# Side-chain replacements in an antibody against a DUF3906 protein

The target is a DUF3906 domain-containing protein from Bacillaceae: MAYLYRFSVQLEEKEISAVILAENDEAAFRQLDVELEKFYLKEPGVQEVALREKKRAAKTAGYIFDEDEKGW

The starting binder is an antibody Fv: VH: QVQLVQSGAEVKKPGSSVKVSCKASGYTFTDFPIHWVRQAPGQGLEWIGVIGPKTGVTAYNQKFKGRATITADKSTSTAYMELSSLRSEDTAVYYCARLDLDDDGSTNGLGVWGQGTLVTVSS VL: QIQLTQSPSSLSASVGDRVTITCSASSSVDYIYWYQQKPGKAPKAWIYKTSTLASGVPSRFSGSGSGTDYTLTISSLQPEDFATYYCQQNDSLPYTFGGGTKVEIK

Structure prediction before any mutation:
């Protein structure tokens, strides 16, 4: 069974969100690294990473992001 | 052999801080998250938080947000948990623990535990 | 936050008895993990993913359940089985444990 993991990633000039599908925490943390490397051609200067939420990836699942909302 | 060895017992005064260490051996430290769990005397288990040591990703039980800080030092394969503004109700045994992966790497069970660190908070 | 309610909080039983411990979740979870803890020792992983026995766990132990209701069963209680058993969920943050079930031998 899998889970959706929601991370916040503080970069030097901005904060981004990442959503990772993984079967466990180890795989999620590893895949976050992979996805950041795919997305950015140069190392983006990661300052802080926090796992904000985890939920079951049932048949239908998703996250809502409100760009004006901080911390959950 | 996979092992987590924690720092020794501590006696602290209210209002101070404590930092407990958890040294990992027998595996690649950066491959596995380290969890922290505490147990007050005669009580059950309470999850504090987790760190992924490779990038320092953390999650905390909201109960401890603002007081607990979990860190990792990759060069020494050691995780740390610091709890500030100590109160008597923080008296507990503090454990570090690691996931135990099954053959397909799908478990989230805490299969490897440190021996525990008793932190006593008294005036 | 998902609360896990274990029942009973303690029990006393004889060697050879069948013992059942329940773990009720406040909302549905995929899996429950079970830990055994003896006095003065760290917890030990006992049952993974509801029903998979950890290495070295005797076959008299079993786990079952789904949704919100889960059980740990000892088919024939042995003297070495008295301990406190905790259930745990890691489906959502914060990860939580049940309050524990202390098993004592009469």
């Amino acid at each position: 069974m899998a889970y959706l993991y929601r991370f916040s990633v503080q970069l030097e000039e901005k904060e981004i969100s990442a959503v990772i599908l993984a079967e466990n925490d180890e795989a999620a943390f590893r895949q976050l690294d992979v996805e950041l490397e795919k997305f950015y051609l140069k190392e983006p200067g990661v300052q802080e990473v926090a796992l904000r939420e985890k939920k079951r990836a049932a048949k239908t699942a998703g996250y809502i992001f409100d760009e004006d909302e901080k911390g959950w | 052999q996979v092992q987590l060895v924690q720092s020794g017992a501590e006696v602290k005064k209210p209002g101070s801080s404590v930092k407990v260490s958890c040294k990992a051996s027998g595996y690649t430290f950066t491959d596995f998250p380290i969890h922290w769990v505490r147990q007050a005397p005669g009580q059950g288990l309470e999850w504090i938080g987790v760190i992924g040591p490779k990038t320092g990703v953390t999650a905390y039980n909201q109960k401890f947000k603002g007081r607990a800080t979990i860190t990792a030092d990759k060069s020494t394969s050691t995780a740390y948990m610091e709890l500030s503004s100590l109160r008597s109700e923080d008296t507990a045994v503090y454990y570090c623990a690691r996931l135990d992966l099954d053959d397909d790497g799908s478990t989230n069970g805490l299969g490897v535990w440190g021996q525990g660190t008793l932190v006593t908070v008294s005036s | 936050q998902i609360q896990l309610t274990q029942s009973p909080s303690s029990l006393s039983a004889s060697v050879g008895d069948r013992v059942t411990i329940t773990c009720s979740a406040s909302s549905s979870v995929d899996y429950i993990y079970w830990y055994q803890q003896k006095p003065g020792k760290a917890p030990k992983a006992w049952i993974y993913k509801t029903s998979t026995l950890a290495s070295g766990v005797p076959s008299r132990f079993s786990g079952s359940g789904s949704g919100t209701d889960y059980t740990l069963t000892i088919s024939s209680l042995q003297p070495e089985d008295f301990a406190t058993y905790y259930c745990q969920q890691n489906d959502s943050l914060p990860y939580t444990f049940g309050g524990g079930t202390k098993v004592e031998i009469k």

Numbering is sequential along each chain. Antibody residues are marked VH or VL, and unmarked residues belong to the target.

The site spans a helix carrying Asp25, Glu26, Phe29 and Asp33, and strands carrying Tyr3, Phe7 and Val49 through Arg56. The VH loops meet the helix and pair backbone to backbone with Val49 and Leu51, while VL reaches toward Met1, Tyr3, Lys54 and Arg56.

All structures and binding effects here are predicted, not measured. Each round modifies the baseline, meaning the best design so far.

## Round 1: VL Asp30Arg

VL Asp30Arg, in CDR-L1, leaves predicted binding about the same, and the baseline stands. The aspartate forms a salt bridge with Arg56, whereas arginine hydrogen-bonds to the Met1 backbone. That bond and a new salt bridge between VH Asp31 and target Arg30 may offset the loss.

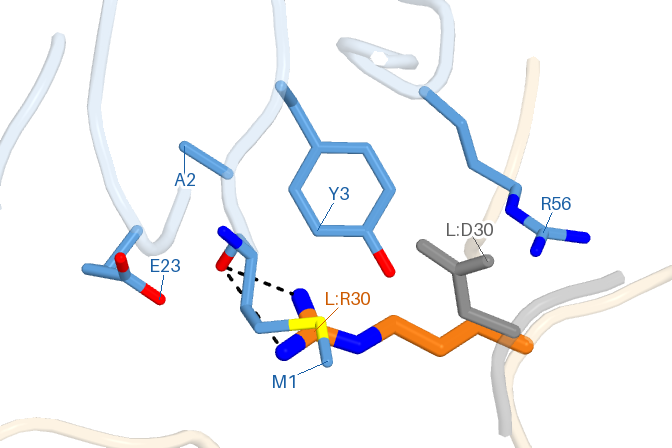
VL Asp30Arg, with the old side chain in gray, the new one in orange, and target residues including Met1 and Arg56 in blue. In every panel, a dashed line is a polar contact in that particular model; the discussion ignores those that don't recur across predictions.

## Round 2: VL Tyr31Val

With VL Tyr31Val in CDR-L1, predicted affinity hardly moves, so tyrosine stays. Valine gives up the ring's packing against Met1, and VL Asp30 loses its salt bridge. A new hydrogen bond from the VL Val29 backbone to Arg56 may compensate.

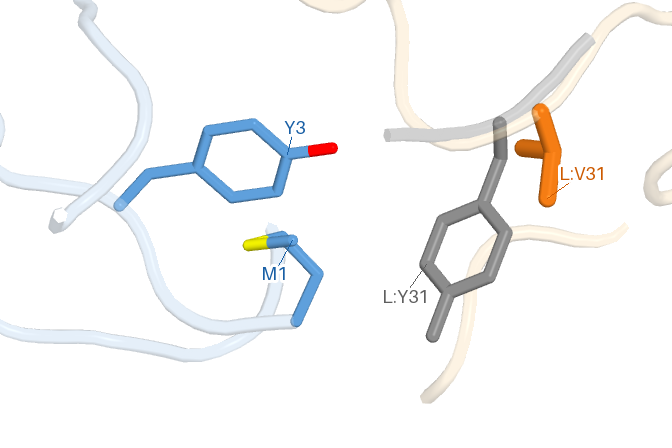
VL Tyr31Val beside target Met1 and Tyr3.

## Round 3: VH Gly109Phe

VH Gly109Phe, in CDR-H3, makes a better predicted binder and becomes the baseline. Neither residue keeps a stable contact with the target, so contacts do not explain the gain. Replacing a flexible glycine may help settle the loop.

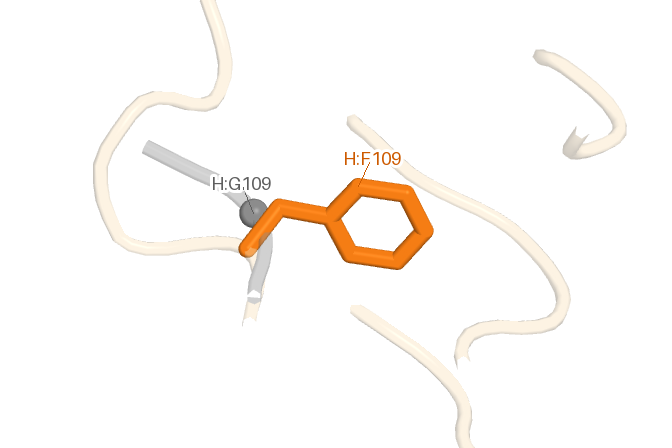
VH Gly109Phe, with no target residue near enough to show.

## Round 4: VH Leu99Thr

With VH Leu99Thr in CDR-H3, predicted affinity rises, and the replacement is kept. Leucine has no lasting contact with the target, but threonine rests against Glu26 and hydrogen-bonds to it. A small hydroxyl side chain probably suits this acidic spot better than a hydrocarbon, even though VL Tyr95 stops packing against Asp25.

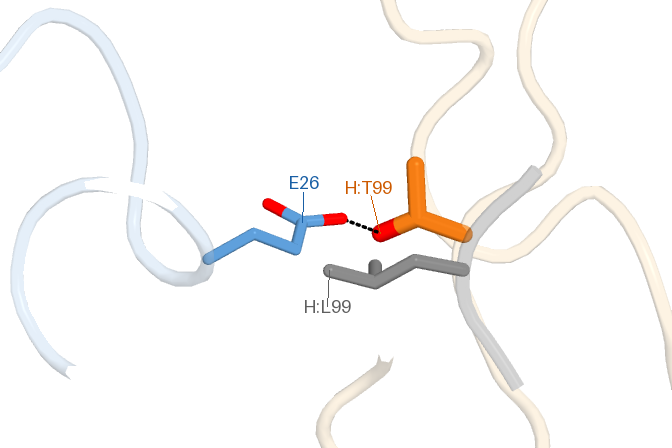
VH Leu99Thr beside target Glu26.

## Round 5: VH Thr107Pro

VH Thr107Pro, further along CDR-H3, scores level with the baseline and is not adopted. Both residues only graze Asn24. VL Tyr95 regains its packing against Asp25, with no evident benefit.

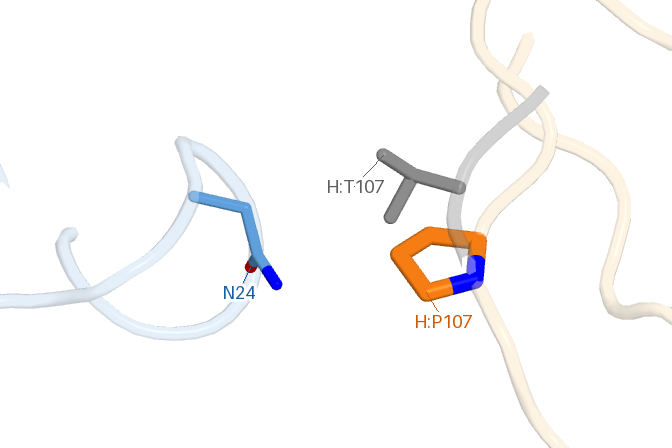
VH Thr107Pro near target Asn24.

## Round 6: VH Thr55Arg and VL Asp30Thr

VH Thr55Arg and VL Asp30Thr together improve predicted binding, and both join the baseline. In CDR-H2, the old threonine scarcely reaches Asp33, while the longer, positive arginine forms a salt bridge with it and lies against Val49.

In VL, the new threonine stays against Met1 and trades the Arg56 salt bridge for a hydrogen bond to Tyr3. The VL Ser28 backbone also loses its bond to Arg56. Either replacement, or both, could account for the gain.

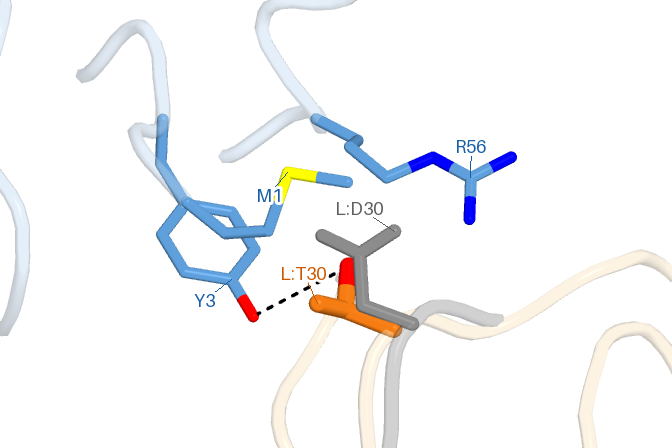
VL Asp30Thr with target Met1, Tyr3 and Arg56.

## Round 7: VH Phe32Lys

After VH Phe32Lys in CDR-H1, predicted binding is essentially unchanged, so phenylalanine remains. Lysine forms a salt bridge with Glu26, which the ring only brushes, but VH Thr99 loses its hold on that same glutamate. One partner seems simply to displace the other.

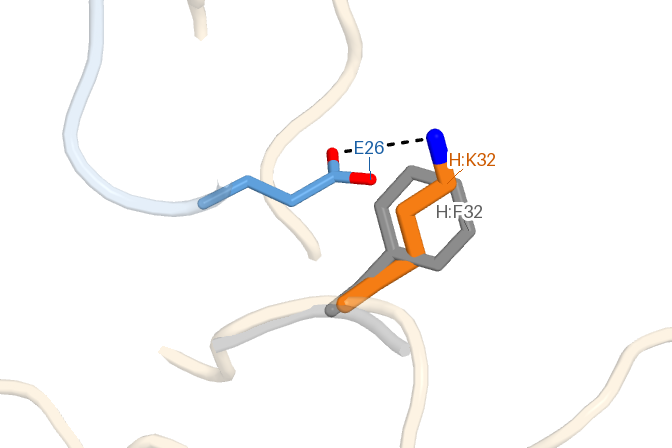
VH Phe32Lys beside target Glu26.

## Round 8: VH Thr107Val

VH Thr107Val is about as likely to bind as the baseline, by the model, and is set aside. Valine skims Asn24 just as threonine does, suggesting that the hydroxyl contributes little here.

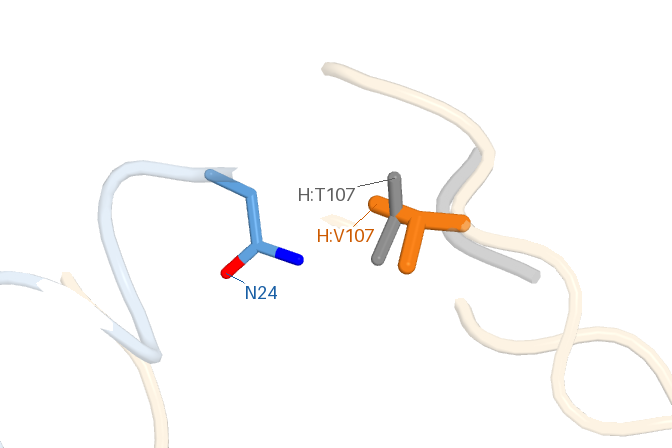
VH Thr107Val near target Asn24.

## Round 9: VL Tyr31Arg

VL Tyr31Arg gives a poorer predicted binder and is dropped. In this baseline the tyrosine touches Met1 and Tyr3 only lightly. Arginine packs against Met1, yet across the interface VH Thr99 loses its packing with Glu26. The cost may be indirect, since the local contacts do not explain it.

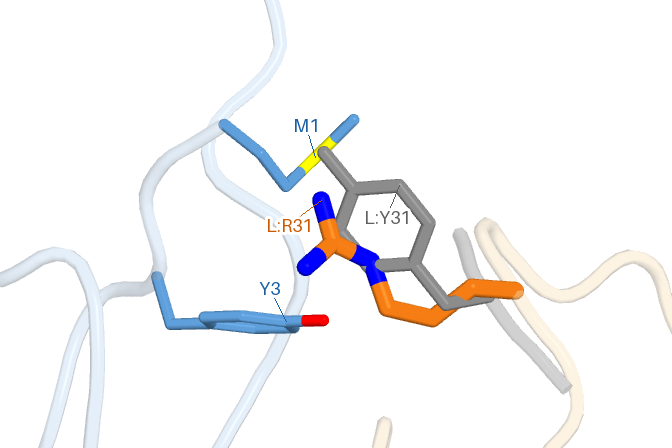
VL Tyr31Arg with target Met1 and Tyr3.

## Round 10: VH Val57Gly and VH Phe109Gly

Combining VH Val57Gly with VH Phe109Gly reduces predicted binding, and neither is kept. The CDR-H2 valine nestles against Phe7, Phe29 and Val49, a hydrophobic patch that glycine hardly reaches. VH Arg55 also slips off Val49, and VH Thr99 off Glu26. Lost packing is a plausible cause, but the second replacement undoes round 3, so the blame cannot be divided.

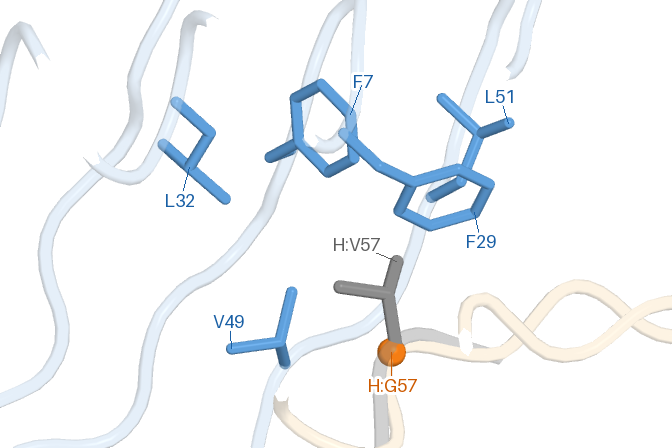
VH Val57Gly facing target Phe7, Phe29, Leu32, Val49 and Leu51.

## Round 11: VH Val57Lys

With VH Val57Lys, predicted affinity falls sharply, and valine stays. The model cannot place this antibody reliably, so there are no new contacts to read. A long, charged side chain is presumably a poor match for the patch formed by Phe7, Phe29 and Val49.

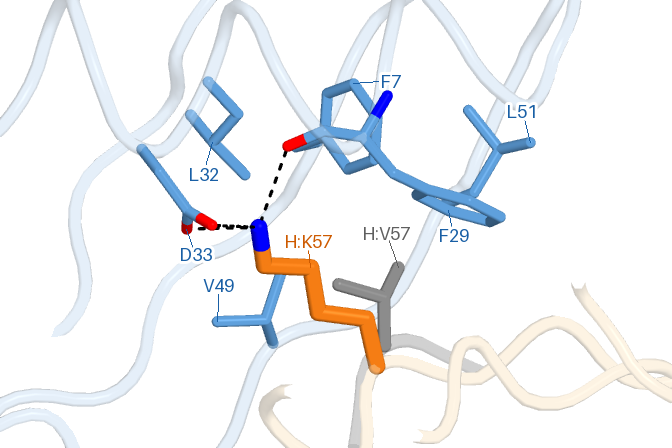
VH Val57Lys with target residues including Phe7, Phe29, Asp33 and Val49.

## Round 12: VH Asp31Ile

VH Asp31Ile, in CDR-H1, makes no real difference to predicted binding and is not carried forward. Aspartate sits at the fringe of Glu26 and Arg30, and isoleucine only brushes Glu26, so there appears to be little to lose or gain.

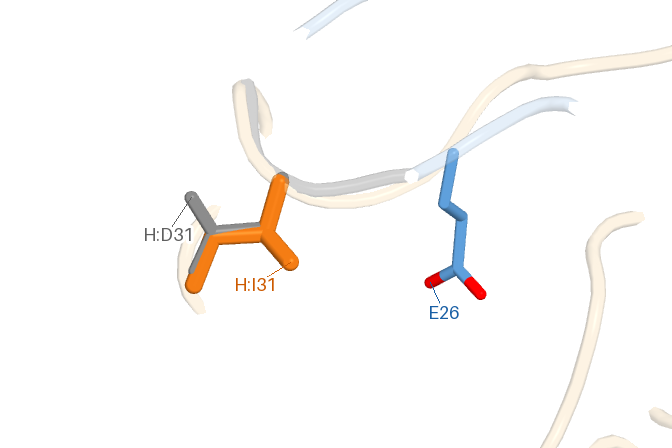
VH Asp31Ile near target Glu26.

## Round 13: VL Tyr31Ile

VL Tyr31Ile scores below the baseline, which stands. Isoleucine lacks even the tyrosine's light contact with Met1 and Tyr3. Hydrogen bonds from VL Ser28 to Arg56 and from VH Thr99 to Glu26 also vanish, and new VH contacts with Asp25 apparently do not make up for them.

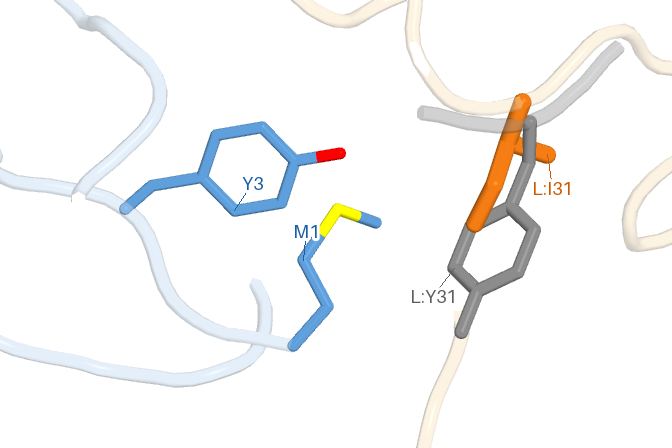
VL Tyr31Ile with target Met1 and Tyr3.

## Round 14: VH His35Asn and VL Thr30Arg

The pair VH His35Asn and VL Thr30Arg makes the antibody far less likely to bind, by the model, and is rejected. In CDR-H1, asparagine loses the histidine's slight contact with Asp25. In VL, arginine swaps the Tyr3 hydrogen bond for one to the Met1 backbone and lies against Arg56, another positive residue. VH Thr99 also lets go of Glu26.

Arginine at this VL position is neutral in round 1, which casts suspicion on the VH replacement. However, that comparison is against aspartate in a different baseline, so the cause remains open.

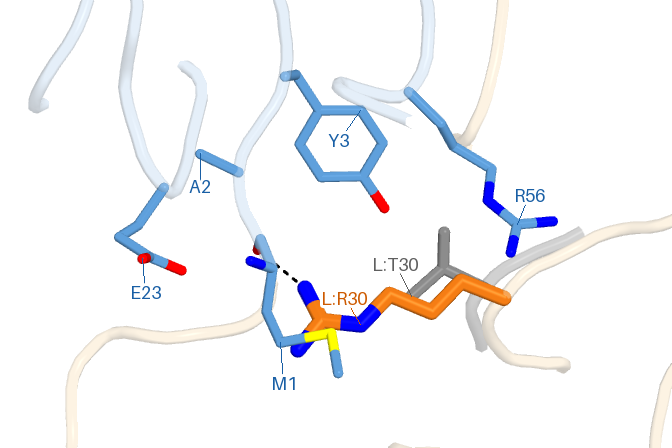
VL Thr30Arg among target residues including Met1, Tyr3 and Arg56.

## Round 15: VL Leu93Tyr

VL Leu93Tyr, in CDR-L3, yields a much poorer predicted binder, so leucine is retained. Leucine fits against Leu51 and Glu53 on the target strand, while the tyrosine variant has no dependable modelled arrangement. The larger, rigid ring may not fit the space.

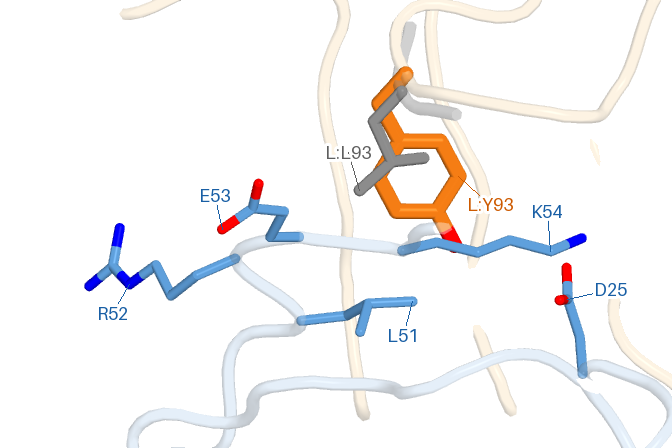
VL Leu93Tyr with target Asp25 and Leu51 through Lys54.

## Round 16: VH Val57Leu

VH Val57Leu scores far below the baseline and is discarded. Leucine meets the same Phe7, Phe29 and Val49 as valine, and only the packing of VH Thr99 against Glu26 disappears. Contacts do not explain so large a drop, but the patch may need valine's compact, branched shape as well as its hydrophobicity.

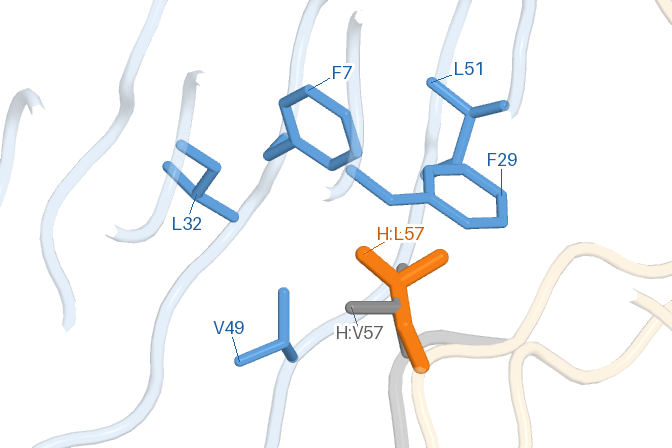
VH Val57Leu facing target Phe7, Phe29, Leu32, Val49 and Leu51.

## Round 17: VL Val29Tyr and VL Tyr95Lys

With VL Val29Tyr and VL Tyr95Lys, predicted binding is greatly reduced, and the baseline holds. Either residue at VL position 29 only grazes Arg56. In CDR-L3, VL Tyr95 hydrogen-bonds to both Asp25 and Lys54, whereas lysine pairs with Asp25 but brings a positive charge close to Lys54.

That repulsion may hurt, as may the loss of CDR-L1 hydrogen bonds to Tyr3 and Arg56. Neither replacement is tested alone.

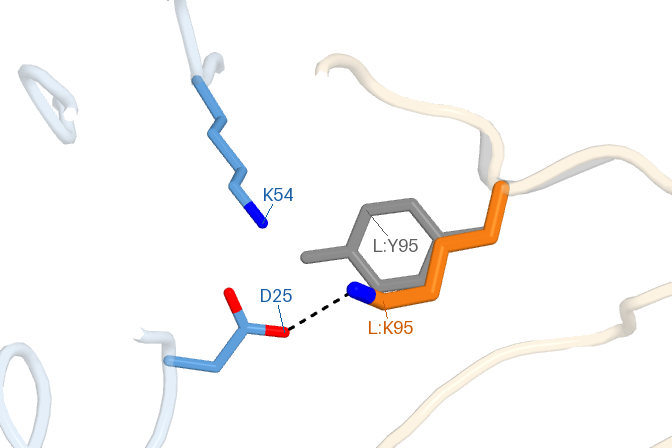
VL Tyr95Lys beside target Asp25 and Lys54.

## Round 18: VL Tyr31His

VL Tyr31His leaves predicted affinity roughly where it is, and tyrosine stays. Histidine makes no persistent target contact, but the rest of the interface is undisturbed. A ring may help preserve the surroundings in this baseline, although valine is tolerated in the starting design.

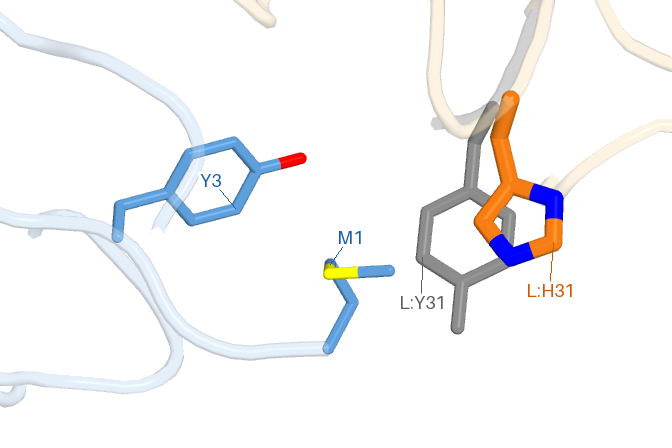
VL Tyr31His with target Met1 and Tyr3.

## The best design and what the target wants

The best design is the baseline from round 6: VH: QVQLVQSGAEVKKPGSSVKVSCKASGYTFTDFPIHWVRQAPGQGLEWIGVIGPKRGVTAYNQKFKGRATITADKSTSTAYMELSSLRSEDTAVYYCARTDLDDDGSTNFLGVWGQGTLVTVSS VL: QIQLTQSPSSLSASVGDRVTITCSASSSVTYIYWYQQKPGKAPKAWIYKTSTLASGVPSRFSGSGSGTDYTLTISSLQPEDFATYYCQQNDSLPYTFGGGTKVEIK

It carries VH Thr55Arg, VH Leu99Thr, VH Gly109Phe and VL Asp30Thr. It is a far better predicted binder than the start, and its interface is modelled with moderate confidence.

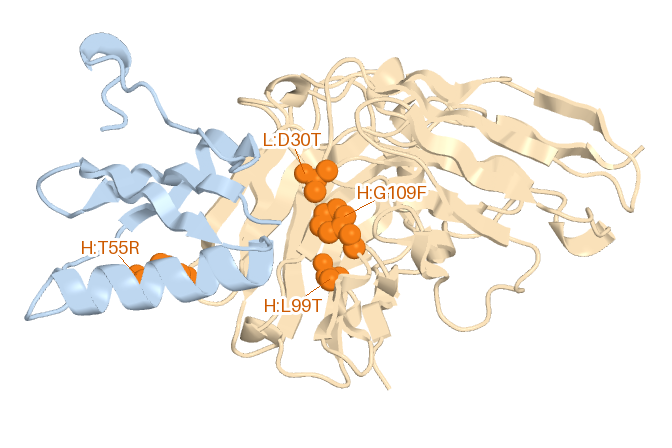
The final complex, with the target in pale blue, the antibody in pale orange, and side chains that differ from the start as orange spheres.

The predictions favor closely fitted hydrophobic side chains around the backbone pairing of VH Thr58: VH Val57 against Phe7, Phe29 and Val49, and VL Leu93 against Leu51. VH Pro33 and VH Ala59 add packing, though neither is varied.

Along the acidic helix, they favor a small hydrogen-bonding residue, VH Thr99, at Glu26, with VH Phe109 helping the same loop by an apparently indirect route. Positive VH Lys54 and VH Arg55 meet Asp33, although the evidence for the arginine is shared with VL Thr30. On the VL side, the favored design uses hydrogen bonds: VL Thr30 and VL Asp91 to Tyr3, VL Ser28 to Arg56, and VL Tyr95 to both Asp25 and Lys54.

The predictions argue against lysine or even leucine at VH 57, tyrosine at VL 93, and arginine or isoleucine at VL 31. Glycine at VH 57, asparagine at VH 35 and lysine at VL 95 are suspect, but appear only in paired replacements. The peripheral positions VH 31, VH 32 and VH 107 accept the replacements tried with no predicted gain.